A methionine on one of the target's strands, flanked by isoleucines, offers a greasy foothold beside helices and loops rich in acidic residues. The target is an ABM domain-containing protein from Aspergillus, and the design is a two-helix minibinder. All structures here are models, so every effect on binding is a prediction, not a measurement.

Target: MAEIHLIATLRPAPGKAAEVHPSHFLPRFALRRSLFTDLQLRQILCETAENVEQLEPSCLTFLLTECRRPDDTIEFKVIERWASQEALEQHQHKSWLRTMYTAFDERDLLAGPEEIEMLKVISGFTTR

Starting binder: SREERERKARAKELREAMHAYKLILWRLMREHVETGDPAVAEKIEYYTGLYRGAGRALKEVRQ

The predicted pose of the binder on its target:
Amino acid sequence: MAEIHLIATLRPAPGKAAEVHPSHFLPRFALRRSLFTDLQLRQILCETAENVEQLEPSCLTFLLTECRRPDDTIEFKVIERWASQEALEQHQHKSWLRTMYTAFDERDLLAGPEEIEMLKVISGFTTR
Amino acid sequence: SREERERKARAKELREAMHAYKLILWRLMREHVETGDPAVAEKIEYYTGLYRGAGRALKEVRQ
């Protein structure tokens, strides 16, 4: 079978400053945590990219990128190419990937579900 | 407490269900991009509903 091409989109949860009630005890503490959601997501995704590079030779491309939207929010786009469906499925079963998703959930890092676009290559090349 | 242990067990079950639905969805999405089969698109809609429902249930458990 042919290689698998996909793009994953991850959107950081909105800053919690808009949802946080005023607190007389630790307002700075609460605000700082809310403002760092995109940094936490970025850090975890960077760690995942490093794991893929070092541990999964059947991943042919794994590019963590970011896109700034017109409303000034950040989206992360992961551009992926896998040697086979089997390689992608082995990736999906890695324990450190499951840990990544648990962290997204427990820390409430995503504004919505991860979006996946499977791509059919029509024309072009990757590396010469 | 017993209530806290039950909450954690349910959260784990929901995460495992979401993982399983995601595996199914990624296969279906690959098949759909290659074939364009409307029967596959219907399965994608079905499992997307299951995945999102489990996600909503998981958020309620974490309260």

That methionine is the target's M118. Each mutant is built on the running best and compared with it. Mutations are always in the 63-residue binder, so positions above 63 belong to the target, and lower-numbered target residues are labelled.

We begin with K22R, on the first helix, where lysine forms a salt bridge with target E114. The mutation is predicted to boost binding and enters the running best. Arginine gives up the bridge to lie against Y101, while binder R52 reaches P113. Its flat guanidinium group may suit the aromatic ring.

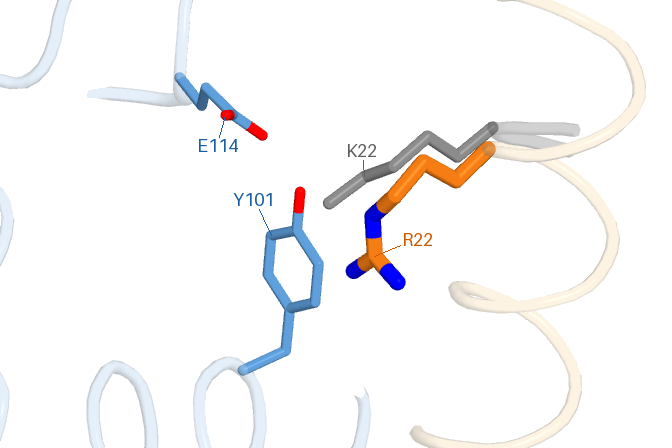
K22R near Y101 and E114, with the old side chain gray, the new one orange and target residues blue. Throughout, dashed lines are the polar contacts of just the one model drawn; only those that persist from model to model count as bonds in the text.

K8E reverses a charge on the first helix, at a lysine with no lasting target contact. The modelled interaction is essentially unchanged, and the mutation is set aside. Glutamate finds no partner either.

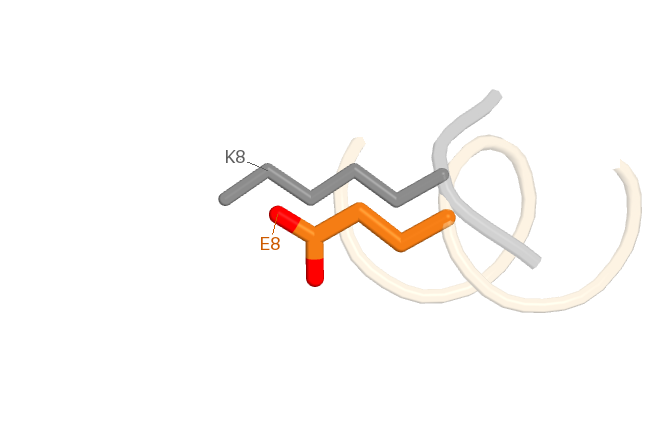
K8E, with no target residue near enough to draw.

K43Q neutralizes another unengaged lysine, on the second helix. It is predicted to be harmless but is not kept. Glutamine also stays clear of the target, which probably explains the indifference.

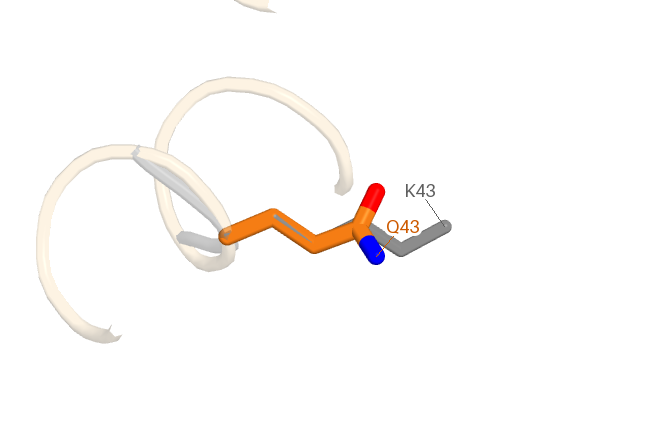
K43Q, with no target residue in range.

W26F and R30I come together on the first helix. The tryptophan rests on target L6, L88, Q92, I116 and M118, and the arginine on target I4. The modelled interaction gets stronger, and both are carried forward. F26 keeps all those partners except L6, while I30 adds Q85 and M118. Nonpolar side chains plausibly fit this greasy patch, though neither mutation can be credited alone.

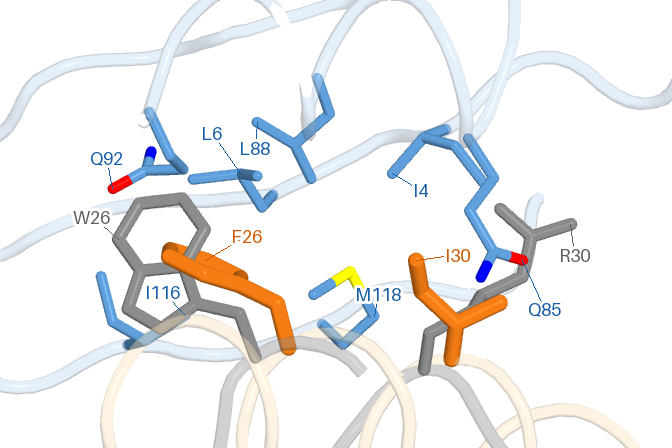
W26F and R30I among target I4, L6, Q85, L88, Q92, I116 and M118.

The next mutant combines K8E, R22K, K43Q and Y51R. Of the old residues, only R22 has a steady contact, with Y101. The set is predicted to be helpful and becomes the running best. K22 regains E114 and hydrogen-bonds to Q92 and Y101. On the second helix, R51 lies against P113 and binds both the charge and the backbone of E114, while binder K59 reaches the L110 backbone. These polar links may outweigh placing E8 near the like-charged E106, but their shares cannot be separated.

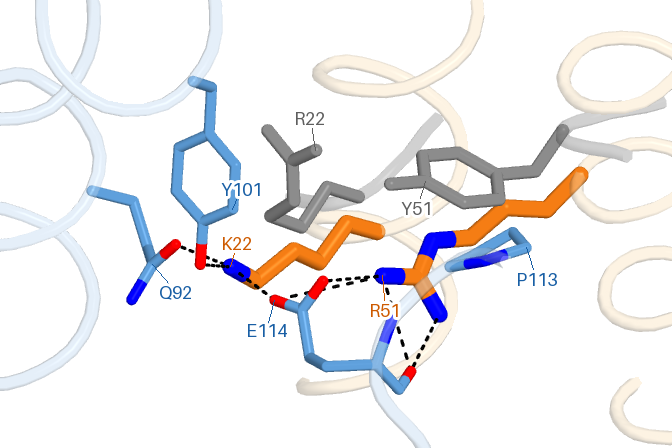
R22K and Y51R with target Q92, Y101, P113 and E114.

Now consider L23S, F26V, I30W and K59Y. L23 grazes the target, F26 and I30 cover the greasy patch, and K59 contacts D108, L110 and A111 in a target loop. Predicted binding falls sharply. V26 loses I116 and M118, and Y59 only brushes D108. W30 gains target A2 and a hydrogen bond to Q85, apparently too little compensation.

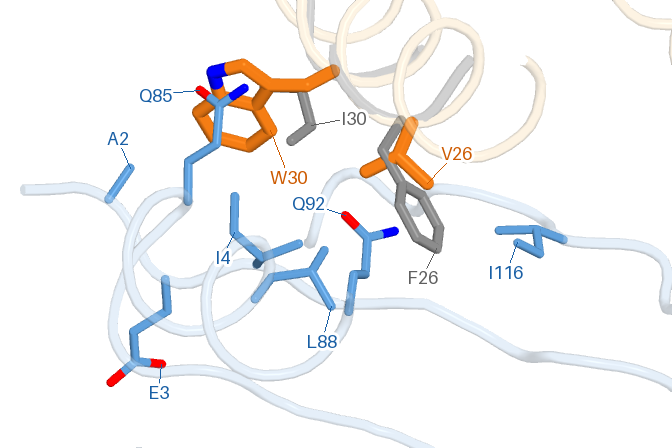
I30W and F26V near target I4, Q85, L88, Q92 and I116.

H19Q, R27H, R51L and K59A replace a histidine resting on R98 and basic residues paired with E89, E114 and D108, respectively. The modelled interaction gets much weaker. Q19 and H27 find new hydrogen bonds, but L51 and A59 disengage. Stripping positive charge from a face that meets acids is a likely cause.

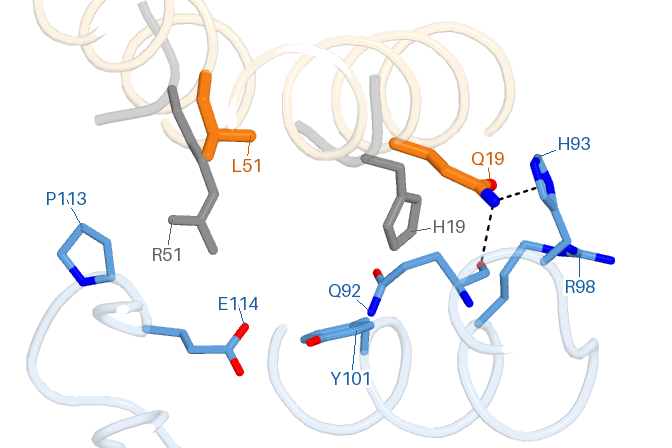
H19Q and R51L with target Q92, H93, R98, P113 and E114.

In M18L, M29F, E34N and K59G, the old residues touch P113, the I116/M118 pair, K120 and the D108 loop, in that order. This mutant is predicted to be very harmful. F29 keeps its partners, but L18 and G59 lose theirs and N34 barely reaches K120. Glycine may also loosen the helix.

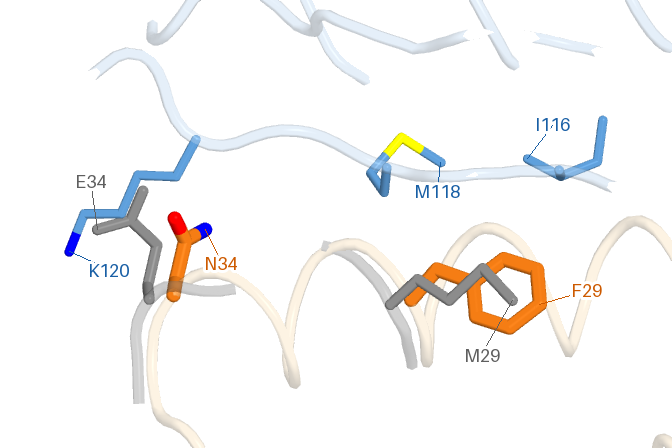
M29F and E34N beside target I116, M118 and K120.

F26L, I30R, R51Y and R52K alter the greasy patch, the E114 bridge and an arginine skimming P113 and E115. Predicted binding holds about level, so the running best stays. L26 loses I116 and M118, but R30 keeps isoleucine's partners, and Y51 retains P113 and the E114 backbone. Those surviving contacts may matter more than the charge at 51.

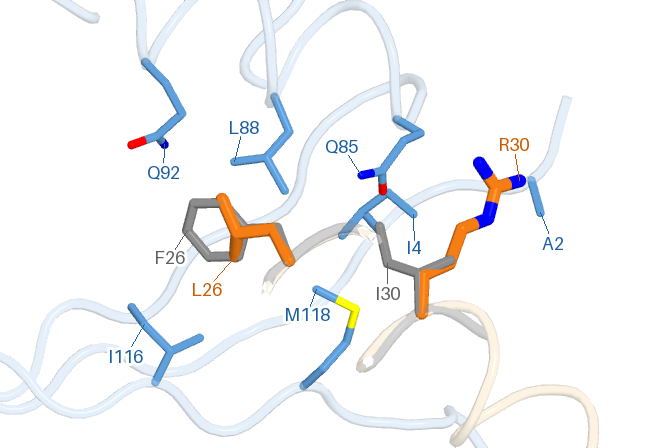
F26L and I30R among target I4, Q85, L88, Q92, I116 and M118.

K22N and R27K change the lysine linking Q92, Y101 and E114 and the arginine paired with E89. Together they are predicted to diminish binding greatly. Both replacements merely graze the target. Asparagine is probably too short, and lysine, despite its charge, does not reproduce arginine's bridge.

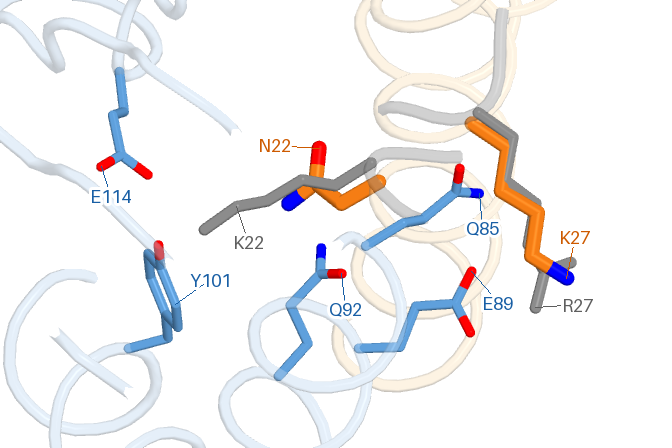
K22N and R27K with target Q85, E89, Q92, Y101 and E114.

F26N, R27K, V33A and R51A affect the greasy patch, the E89 bridge, a valine on M118, L119 and K120, and the hold on P113 and E114. The modelled interaction weakens severely. N26 loses L88 and I116, K27 again misses its bridge, A33 keeps only M118, and A51 touches nothing. Smaller side chains likely leave the surface poorly covered.

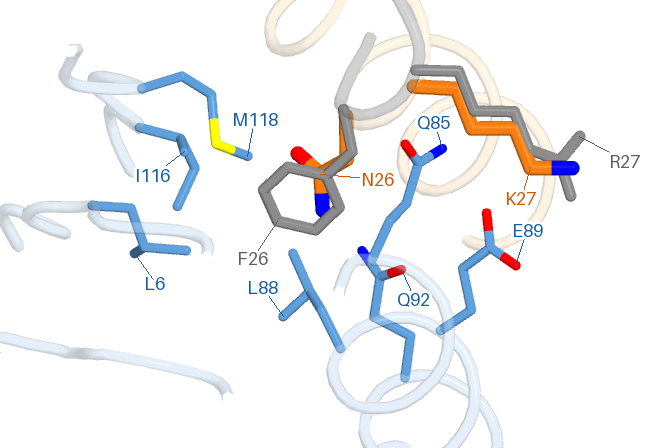
F26N and R27K near target L88, E89, Q92, I116 and M118.

L58Y enlarges a second-helix leucine that sits against target D105. This lone mutation is predicted to be very harmful. Tyrosine still touches D105, but binder R15 loses its bridge to that residue, and contacts at M18 and E34 vanish too. The ring may be nudging the binder out of position.

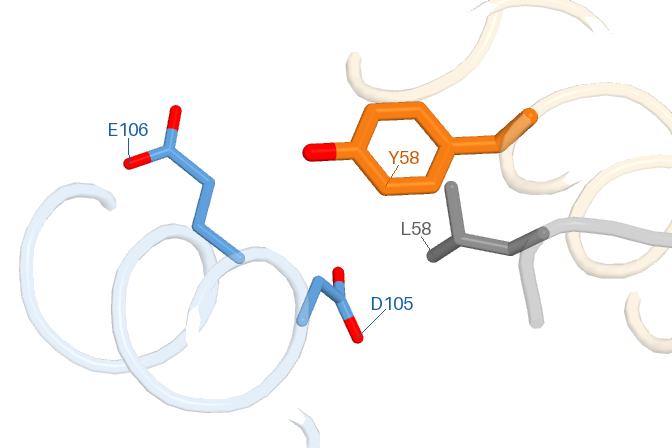
L58Y beside target D105 and E106.

K59R and R62K exchange basic residues that pair with D108 and D105, respectively. The swap is predicted to diminish binding. K62 bridges both aspartates, yet R59 only skims the loop, losing the bridge and the L110 backbone bond. Lysine's compact tip may fit there better.

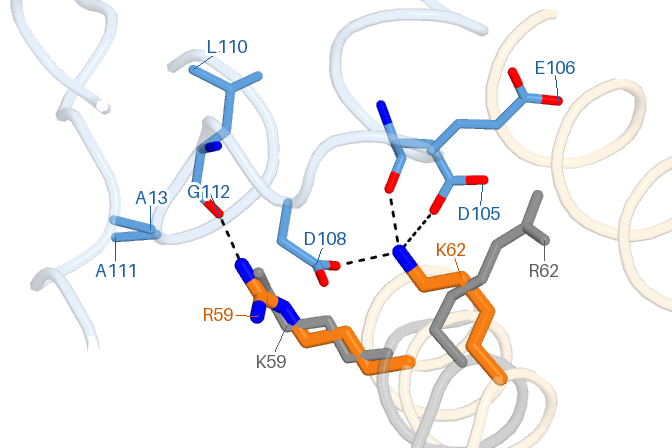
R62K and K59R with target D105, D108, L110, A111 and G112.

V33I adds a carbon to the valine lying on M118, L119 and K120. It is predicted to be harmless, without displacing the running best. Isoleucine keeps the same partners. Binder E34 loses its bridge to K120, suggesting that this link is dispensable.

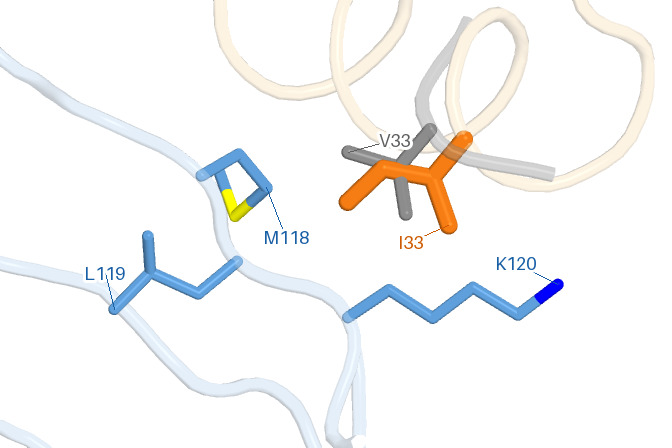
V33I against target M118, L119 and K120.

E8P, H19F, I30M and L58Y replace residues near E106, R98, the greasy patch and D105, respectively. The modelled interaction gets far weaker. F19 adds Y101, M30 keeps the old contacts, and P8 has none. L58Y was costly by itself, and proline could also disturb the first helix.

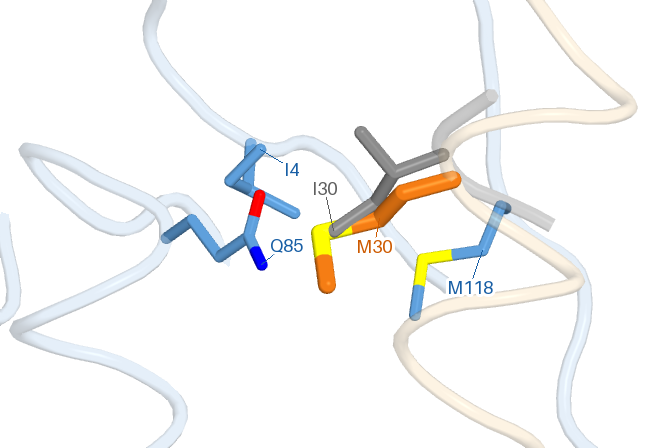
I30M with target I4, Q85 and M118.

R51K keeps the charge of the arginine holding P113 and E114. The modelled interaction gets weaker. Lysine makes no steady contact, and binder M18 also leaves P113. Since tyrosine was tolerated in an earlier combination, a flat group able to hydrogen-bond to the backbone seems more useful than charge alone.

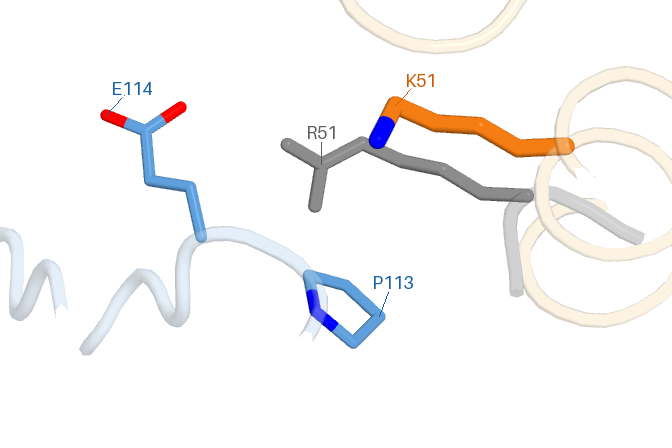
R51K near target P113 and E114.

With E8D, R15M, H19L and K59R, the old residues lie by E106, T102 and D105, R98, and the D108 loop, in that order. A large drop in binding is predicted. M15 and L19 settle on Y101, but the bridges from 15 and 59 disappear, as does the T102 hydrogen bond. Nonpolar packing apparently cannot replace them.

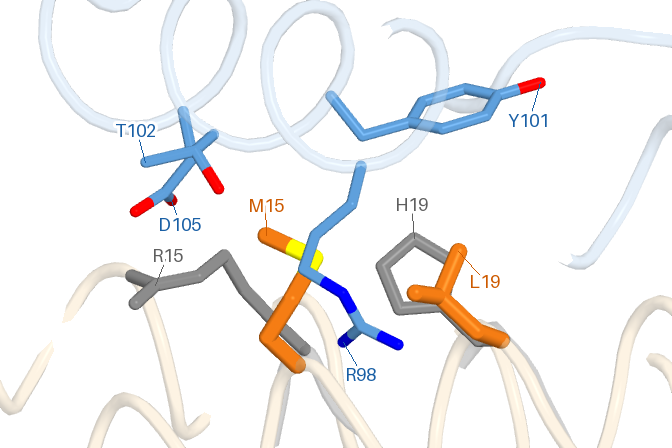
R15M and H19L with target R98, Y101, T102 and D105.

R27Q, I30V, E34R and L58W change residues contacting E89, the greasy patch, K120 and D105, respectively. The mutant is predicted to diminish binding steeply. V30 keeps its partners and R34 hydrogen-bonds to Q85, but Q27 scarcely reaches E89. W58 spreads onto E106 while R15 loses its D105 bridge, suggesting crowding like that with L58Y.

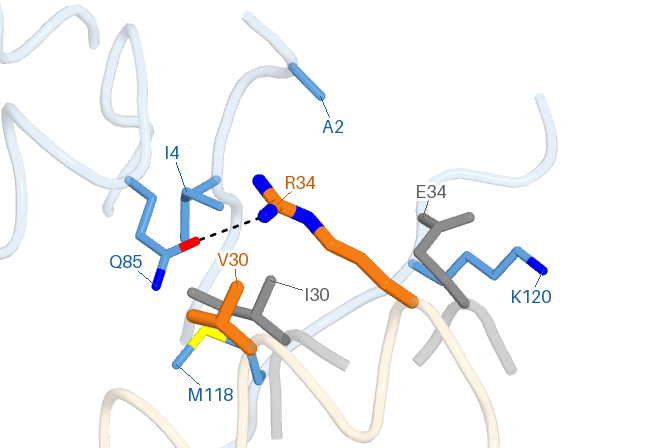
I30V and E34R near target I4, Q85, M118 and K120.

The overall best is the fifth mutant, which carries K8E, W26F, R30I, K43Q and Y51R, with K22 restored. It is predicted to bind far better than the start, through a confidently modelled interface.

Best design: SREEREREARAKELREAMHAYKLILFRLMIEHVETGDPAVAEQIEYYTGLRRGAGRALKEVRQ

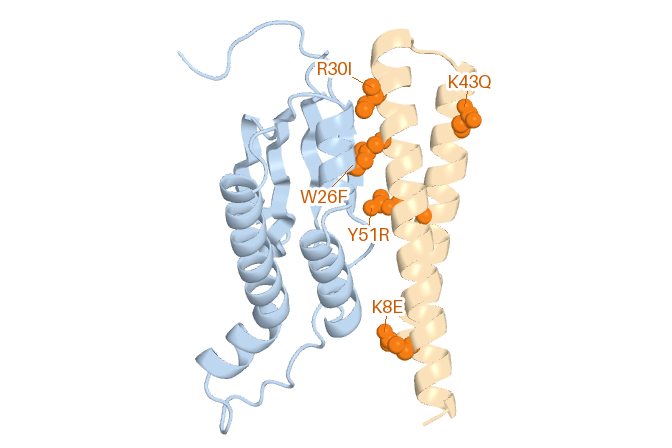
The final complex, with the target pale blue, the binder pale orange and side chains that differ from the start as orange spheres.

The predictions favor a nonpolar ridge of binder F26, M29, I30 and V33 over the target surface around M118. Leucine at 26 and arginine at 30 pass in combination, and isoleucine works at 33, whereas mutants with small residues at 26 fare badly.

Around that ridge, the models favor long basic side chains: R15 and R62 for target D105, lysine or arginine at 22 near Y101 and E114, R27 for E89, and K59 for the D108 loop. Position 51 prefers arginine, or possibly tyrosine, against P113 and the E114 backbone. Much of this evidence comes from combined mutations. The predictions argue against large aromatics in place of L58, against stripping the basic residues, and against treating lysine and arginine as interchangeable.